The target is an L,D-transpeptidase from Verrucomicrobiota: MEKLSPRRREANKKAQPPSPRALVVNVGTQTLRVIEGRKTVATFSVSTSKFGLGNKEGSLKTPTGRFRIARKIGGTAPLWTIFRARKNTGRRAKPGGKDDLVLTRILTLDGLEKSNANSLARYIYIHGTNQEHLIGRPASHGCVRLRNLDMAKLYRLVRKGSLVRIVPPVSRPR

The starting design is a 64-residue minibinder: QDEEDEEDYAPLFRALNFNRSQKRTYLRLMRQYQKNPTPAVRQQLRELYASVGEEEFFRLAFGQ

Predicted complex (target, then binder):
């Protein structure tokens, strides 16, 4: 009877799971941070909606609150691959242009609050963009957009079910 | 309620250059759609966007 090697046994042991990673999108700073425990693992510049914050269907606003990543799409696609209706088109975009294209990878967001529970139905994603020159300021039509290299890095750092918070600016005096 | 909804959609209304009648129609249709997203109401929304030359903007807003 052949015994498993010590290394194969150690590989089969259930490792202590790492602290779950979470994403924090700060609308005020237009950044996305990847957090593991108390540590920031990565920080990326983003672009959220130029129409502001909100949950109304049809408003083109970026929703706020708590979400989970529901689907990860495009993990083997080349950078700059164009997606339509969450399907790989086999074509790659060039930088710029006026269209708000969905590129590289898609993370779909399922809202965890009554106020944002419609976010999947609103097609709210985190994704790469052809308009990288607009990253760092609110310029999207609702989604959270990243530069394509950053989107590919983010995609590798997170899992289906990862928590996402989209946080409004700290305060808005009235 | 109409005042709160109008605030929620005000940036969109500015981008679409809606007049008062178009804003009221949009708010009515959106209330109907949020209650019951039927194809008929969706089509009326599409037509409203098209009436100002912004049908592509409808596709961004409603995922088509």
């Amino acid at each position: 009877m052949e015994k498993l090697s010590p290394r194969r046994r150690e590989a089969n042991k259930k490792a202590q799971p790492p602290s779950p990673r979470a994403l924090v999108v700060n609308v005020g700073t237009q950044t996305l941070r990847v957090i593991e425990g108390r540590k920031t693992v990565a920080t990326f510049s983003v672009s959220t909606s130029k129409f502001g914050l909100g949950n109304k269907e049809g408003s083109l606003k970026t929703p706020t609150g708590r979400f989970r990543i529901a689907r990860k799409i495009g993990g083997t696609a080349p950078l700059w691959t164009i997606f339509r209706a969450r399907k790989n088109t086999g074509r790659r975009a060039k930088p710029g242009g006026k269209d708000d294209l969905v590129l590289t990878r898609i993370l779909t967001l399922d809202g965890l609050e009554k106020s944002n529970a419609n976010s999947l139905a609103r097609y709210i994603y985190i994704h790469g963009t052809n308009q990288e020159h607009l990253i760092g300021r609110p310029a999207s039509h609702g989604c959270v957009r990243l530069r394509n290299l950053d989107m590919a890095k983010l995609y590798r750092l997170v899992r289906k079910g990862s928590l996402v918070r989209i946080v409004p600016p700290v305060s808005r005096p009235r | 309620q109409d005042e709160e909804d109008e605030e929620d959609y005000a940036p969109l209304f500015r981008a679409l250059n809606f007049n008062r009648s178009q804003k009221r129609t949009y708010l009515r249709l959106m209330r109907q759609y949020q209650k019951n997203p039927t194809p008929a109401v969706r089509q009326q929304l599409r037509e409203l966007y098209a009436s100002v030359g912004e049908e592509e903007f409808f596709r961004l807003a409603f995922g088509q």

The site lies in target loops and includes F51, the stretch from K56 to K61, D100 and H141. Binder helices 1, 2 and 4 face it. All structures and binding outcomes here are computed, and none has been tested experimentally. Mutations are always in the binder, and each variant is compared with the baseline, the best design up to that point.

## Variant 1: M30A/A40E

Binder M30, in helix 2, rests against target E57, while A40 in helix 3 has no lasting target contact. The variant is predicted to bind more weakly than the baseline. It has no reliable pose. Losing the methionine's packing may matter, but the two mutations cannot be separated.

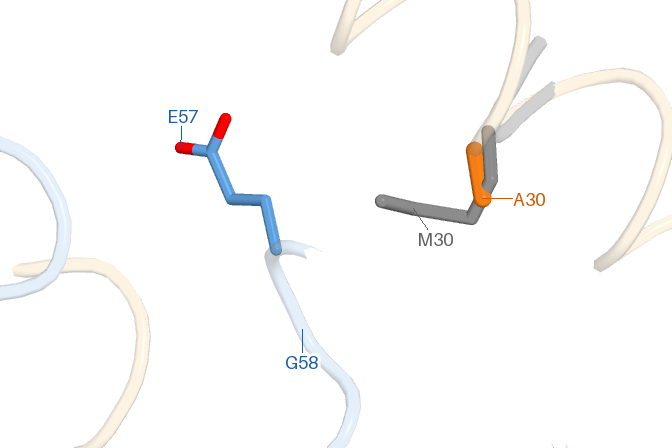
M30A near target E57 and G58, overlaid on the earlier pose, with the old side chain gray, the new one orange and target residues blue. The close-ups each come from a single predicted structure, whose polar contacts are dashed; the description keeps to bonds found in a majority of the models.

## Variant 2: N36K/Y49T

Binder N36 lies in a loop without steady target contact, and Y49 in helix 3 grazes target G58. Carrying both mutations, the design is predicted to be a weaker binder. Its placement is uncertain, and the sparse original contacts do not explain the loss.

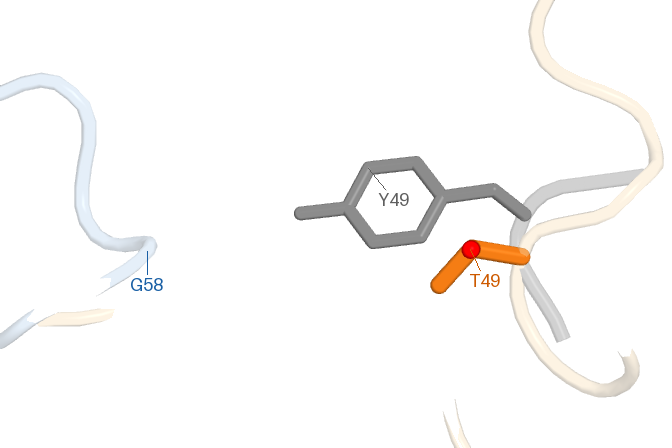
Y49T near target G58, overlaid on the earlier pose.

## Variant 3: L60A

Binder L60, in helix 4, leans on target H141. With L60A, predicted binding is down. No dependable pose emerges, plausibly because alanine is too short to cover the histidine ring.

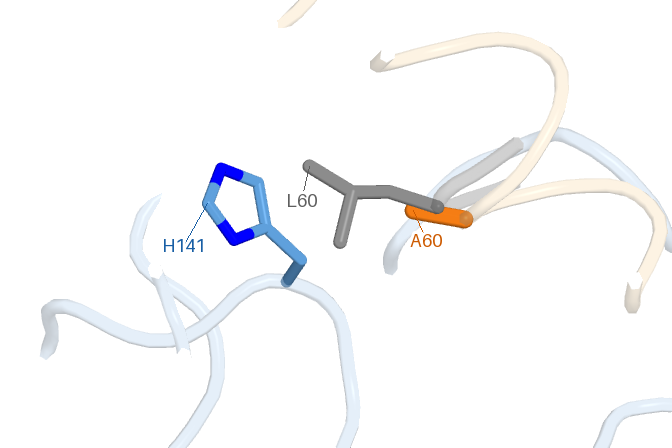
L60A beside target H141.

## Variant 4: Q43A/L60F

Binder Q43 in helix 3 makes no stable target contact, and binder L60 meets target H141. For this pair, computed binding is higher, and the variant becomes the baseline. A43 stays off the interface, whereas F60 reaches target L60 and D100 as well as H141. The broader aromatic surface is the likely cause, although it is not tested apart from Q43A.

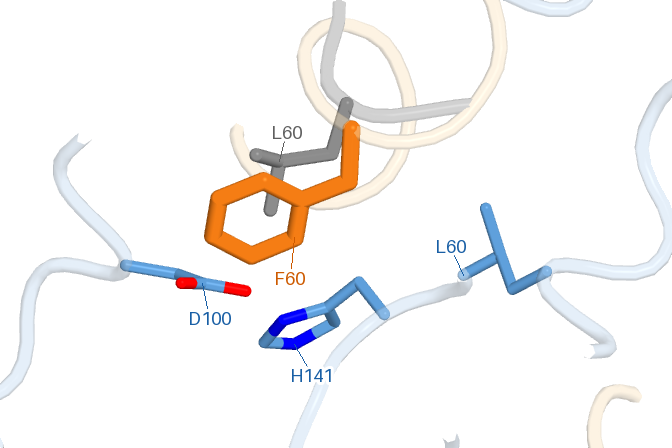
L60F with target L60, D100 and H141.

## Variant 5: E56R

Binder E56, in helix 4, sits close to the like charge of target D99. The change is predicted to help binding and is carried forward. R56 only brushes D99, and binder F57 picks up contact with target H141. Relief of charge repulsion probably explains the gain, since no salt bridge appears at R56.

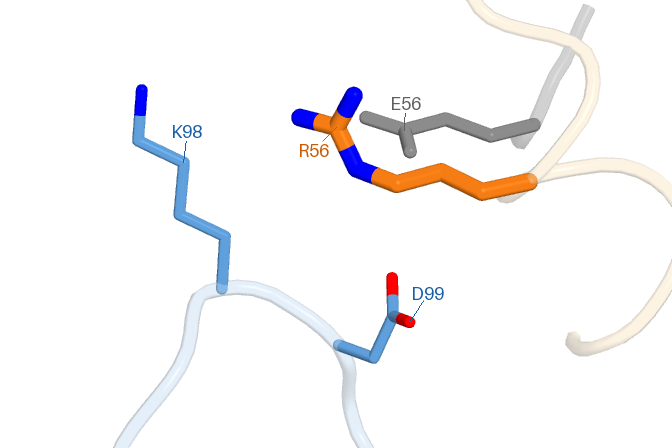
E56R near target K98 and D99.

## Variant 6: D8G

Binder D8, in helix 1, lies against target K56 and has a backbone hydrogen bond to target K61. The variant is predicted to bind far more weakly than the baseline. It cannot be placed with confidence. Glycine removes an acidic side chain between lysines and may also loosen the helix.

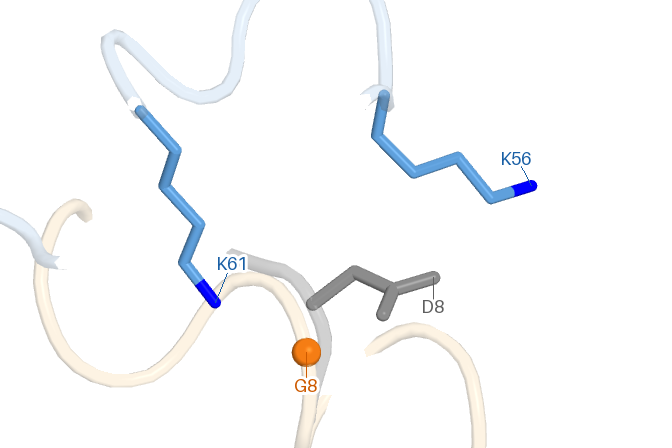
D8G with target K56 and K61, overlaid on the earlier pose.

## Variant 7: P11W

Binder P11, in helix 1, nestles against target F51 and K61. Carrying P11W, the design is expected to be a much weaker binder. No convincing pose remains, suggesting that a space suited to the compact proline ring cannot take an indole.

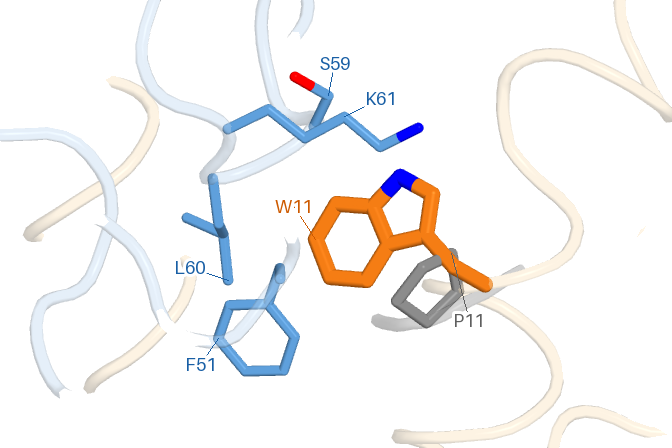
P11W among target F51, S59, L60 and K61.

## Variant 8: F60E

Binder F60 covers target D100 and H141. With F60E, modelled binding is down. E60 still touches H141 and hydrogen-bonds to it and to the D100 backbone, but it brings negative charge near target D99. Binder F57 also loses target L60. The new hydrogen bonds apparently do not repay the repulsion and lost nonpolar packing.

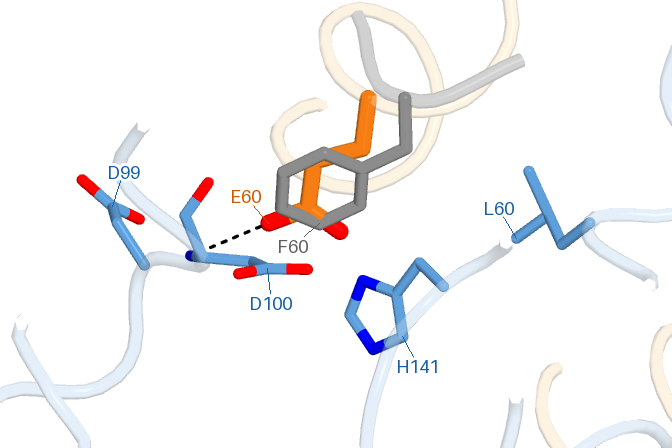
F60E with target L60, D99, D100 and H141.

## Variant 9: A15L

Binder A15, in helix 1, touches target F51. For A15L, predicted binding is lower. Leucine keeps that contact, but binder F57 loses target F51 and L60. The larger side chain may wedge the neighboring surfaces apart.

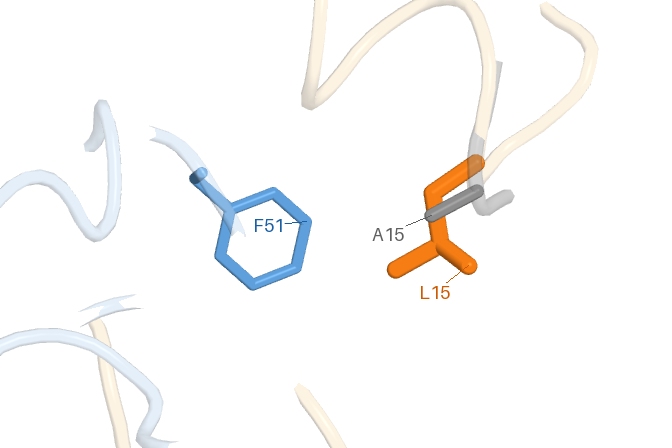
A15L beside target F51.

## Variant 10: M30N/G63Y

Binder M30 contacts target E57, and G63, in the terminal loop, skims target Y123. Together the changes are predicted to hurt binding severely. The complex has no reliable pose. Both variants that shorten M30 fare poorly, consistent with a useful packing role, but each carries a second mutation.

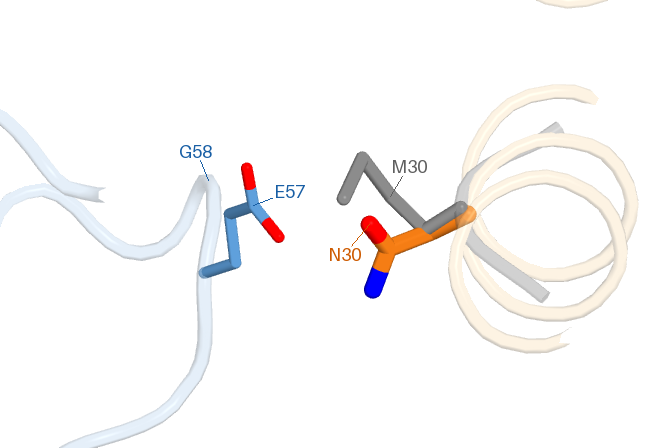
M30N near target E57 and G58, overlaid on the earlier pose.

## Variant 11: Y9W

Binder Y9, in helix 1, hydrogen-bonds to the backbone of target E57 and lies along G58 and S59. The variant is predicted to bind far more weakly than the baseline. Its pose is unresolved. Tryptophan lacks the hydroxyl and has a wider ring, which probably fits this loop poorly.

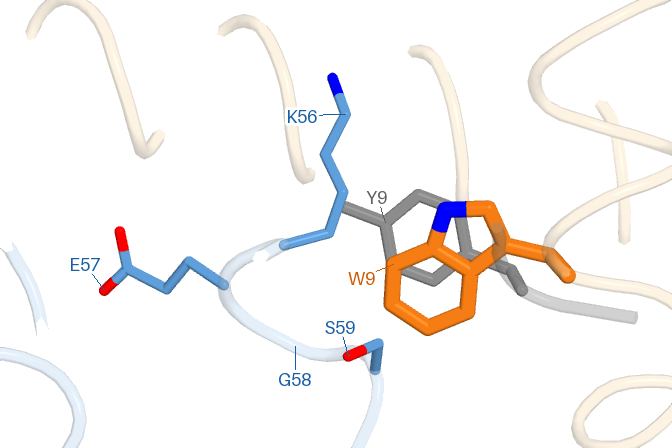
Y9W against target K56, E57, G58 and S59.

## Variant 12: Y9R/Y33H

Binder Y9 engages target E57 through S59, and Y33 in helix 2 rests on target E57. Carrying both mutations, the design is predicted to be a weaker binder. R9 keeps the backbone hydrogen bond but loses the packing against G58 and S59. H33 hydrogen-bonds to E57, which binder F62 now also touches. The hydrogen bond alone may be insufficient at position 9, though Y33H could share the blame.

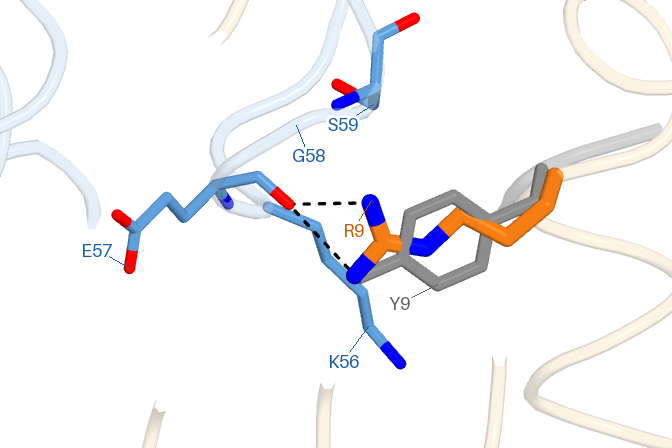
Y9R against target K56, E57, G58 and S59.

## Variant 13: F57L

Binder F57, in helix 4, contacts target F51, L60 and H141. With F57L, predicted binding is up, and this becomes the baseline. L57 makes only glancing contact with target L60 and H141, so the contacts do not explain the gain. A smaller side chain may let its neighbors settle better.

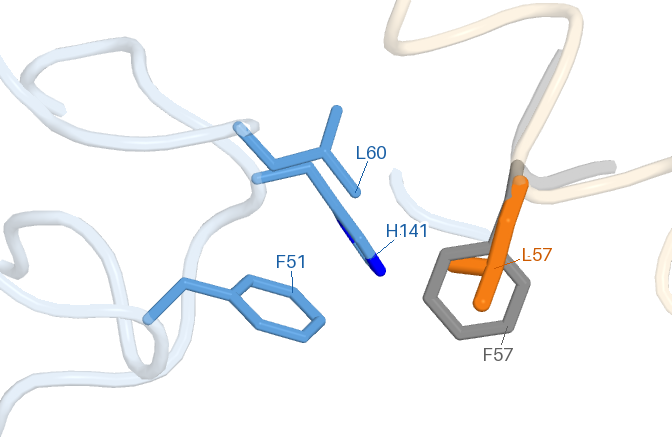
F57L with target F51, L60 and H141.

## Variant 14: A15V/F60M

Binder A15 meets target F51, and F60 meets target D100 and H141. For this pair, computed binding is lower. Both new residues keep those partners. Binder M30 gains target G58 and binder L57 gains target L60, while binder A61 loses G58. Extra bulk at 15 or loss of the ring at 60 could be responsible.

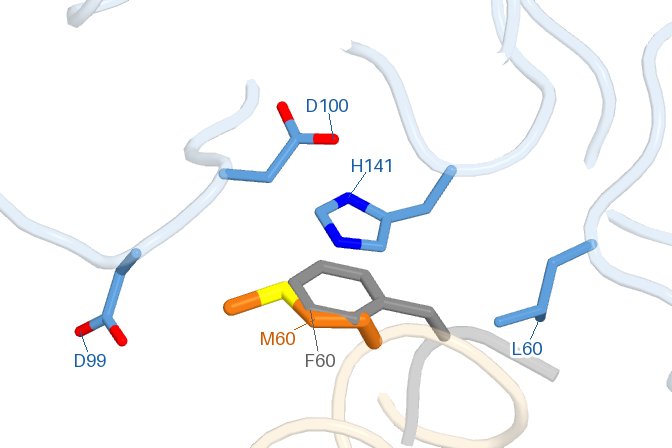
F60M with target L60, D99, D100 and H141.

## Variant 15: Y33K

Binder Y33 lies against target E57. The change is predicted to help binding and is kept. K33 preserves the packing and adds a salt bridge to E57. Binder F62 also gains E57, while binder A61 loses target G58. Lysine likely suits the position because it offers both a nonpolar stem and a complementary charge.

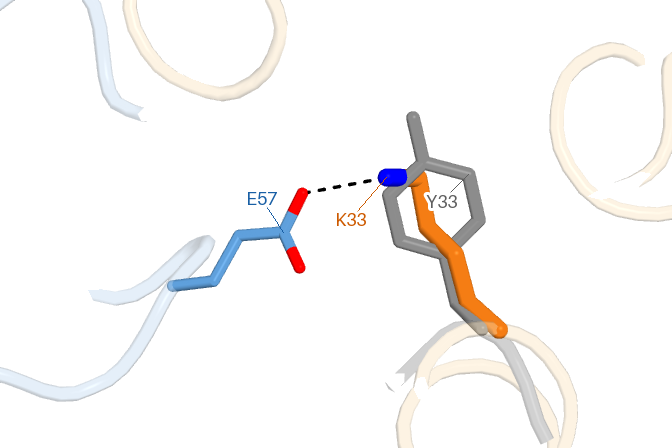
Y33K beside target E57.

## Variant 16: K33E/F62L

Binder K33 pairs with target E57, and F62 in helix 4 sits against target E57 and G58. The variant is predicted to bind far more weakly than the baseline. It adopts a different pose, with E33 forming a salt bridge to target R68 and L62 grazing target V24, R165 and V167. Repulsion from E57 may displace the binder, but the lost aromatic ring could also contribute.

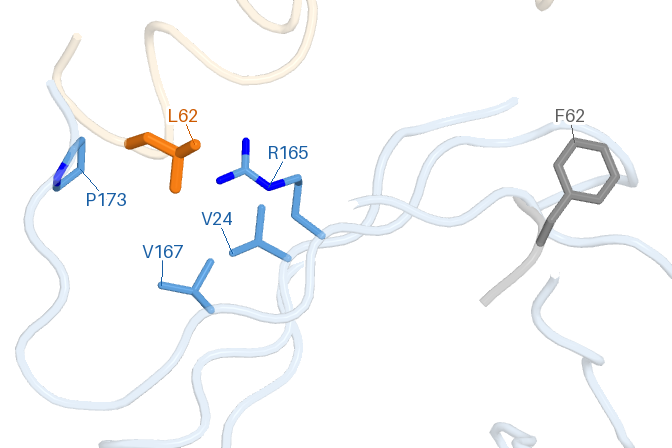
F62L near target V24, R165, V167 and P173, with the old binder overlaid on the new pose.

## Variant 17: A61L

Binder A61, in helix 4, touches target L60. Carrying A61L, the design is expected to be a weaker binder. L61 keeps that contact, and binder L12, Y26 and Q64 gain contacts with target F51, G58 and R86, respectively. However, binder M30 loses target E57, and F62 loses both E57 and G58. The added bulk seems to shift the binder away from a more favorable fit on this loop.

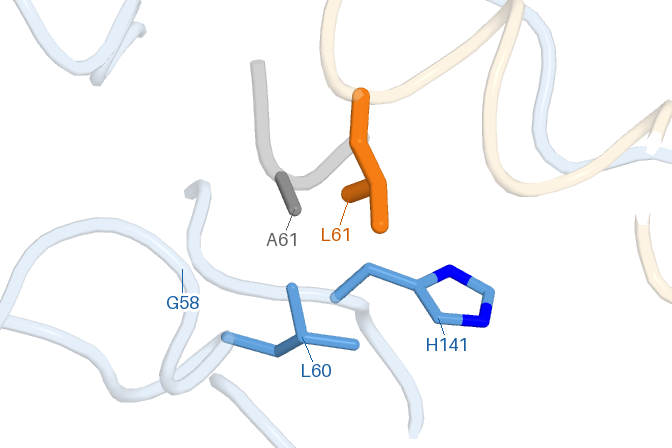
A61L with target G58, L60 and H141.

## Final design and target preferences

The best design is variant 15, which carries Y33K/Q43A/E56R/F57L/L60F: QDEEDEEDYAPLFRALNFNRSQKRTYLRLMRQKQKNPTPAVRAQLRELYASVGEERLFRFAFGQ

It is predicted to bind far better than the starting design, with a confidently modelled interface.

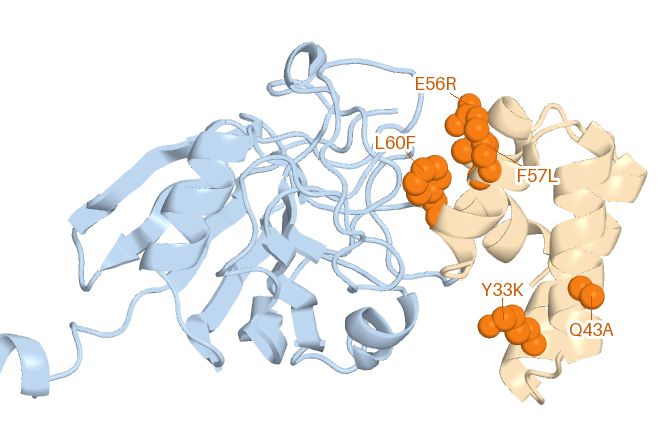
The final complex, with the target pale blue, the binder pale orange and side chains that differ from the start as orange spheres.

The predictions favor a close fit around the target loop from K56 to K61. In binder helix 1, the acidic D5 and D8 meet the target's lysines, and tyrosine at 9 supplies both packing and a hydrogen bond to the loop backbone. In helix 2, Y26 hydrogen-bonds to the backbone of target G58, while methionine at 30 and lysine at 33 engage target E57, with help from binder F62. Against target F51, the compact binder residues P11 and A15 are preferred, and binder L12 and a small residue at 61 meet target L60.

In helix 4, the predictions favor phenylalanine at 60 against target D100 and H141, leucine over phenylalanine at 57, and arginine over glutamate at 56. They disfavor glycine at 8, tryptophan at 9, added bulk at 11, 15 or 61, and negative charge near target D99 and probably E57. Additional contacts do not by themselves improve predicted binding, particularly when they come at the expense of existing ones.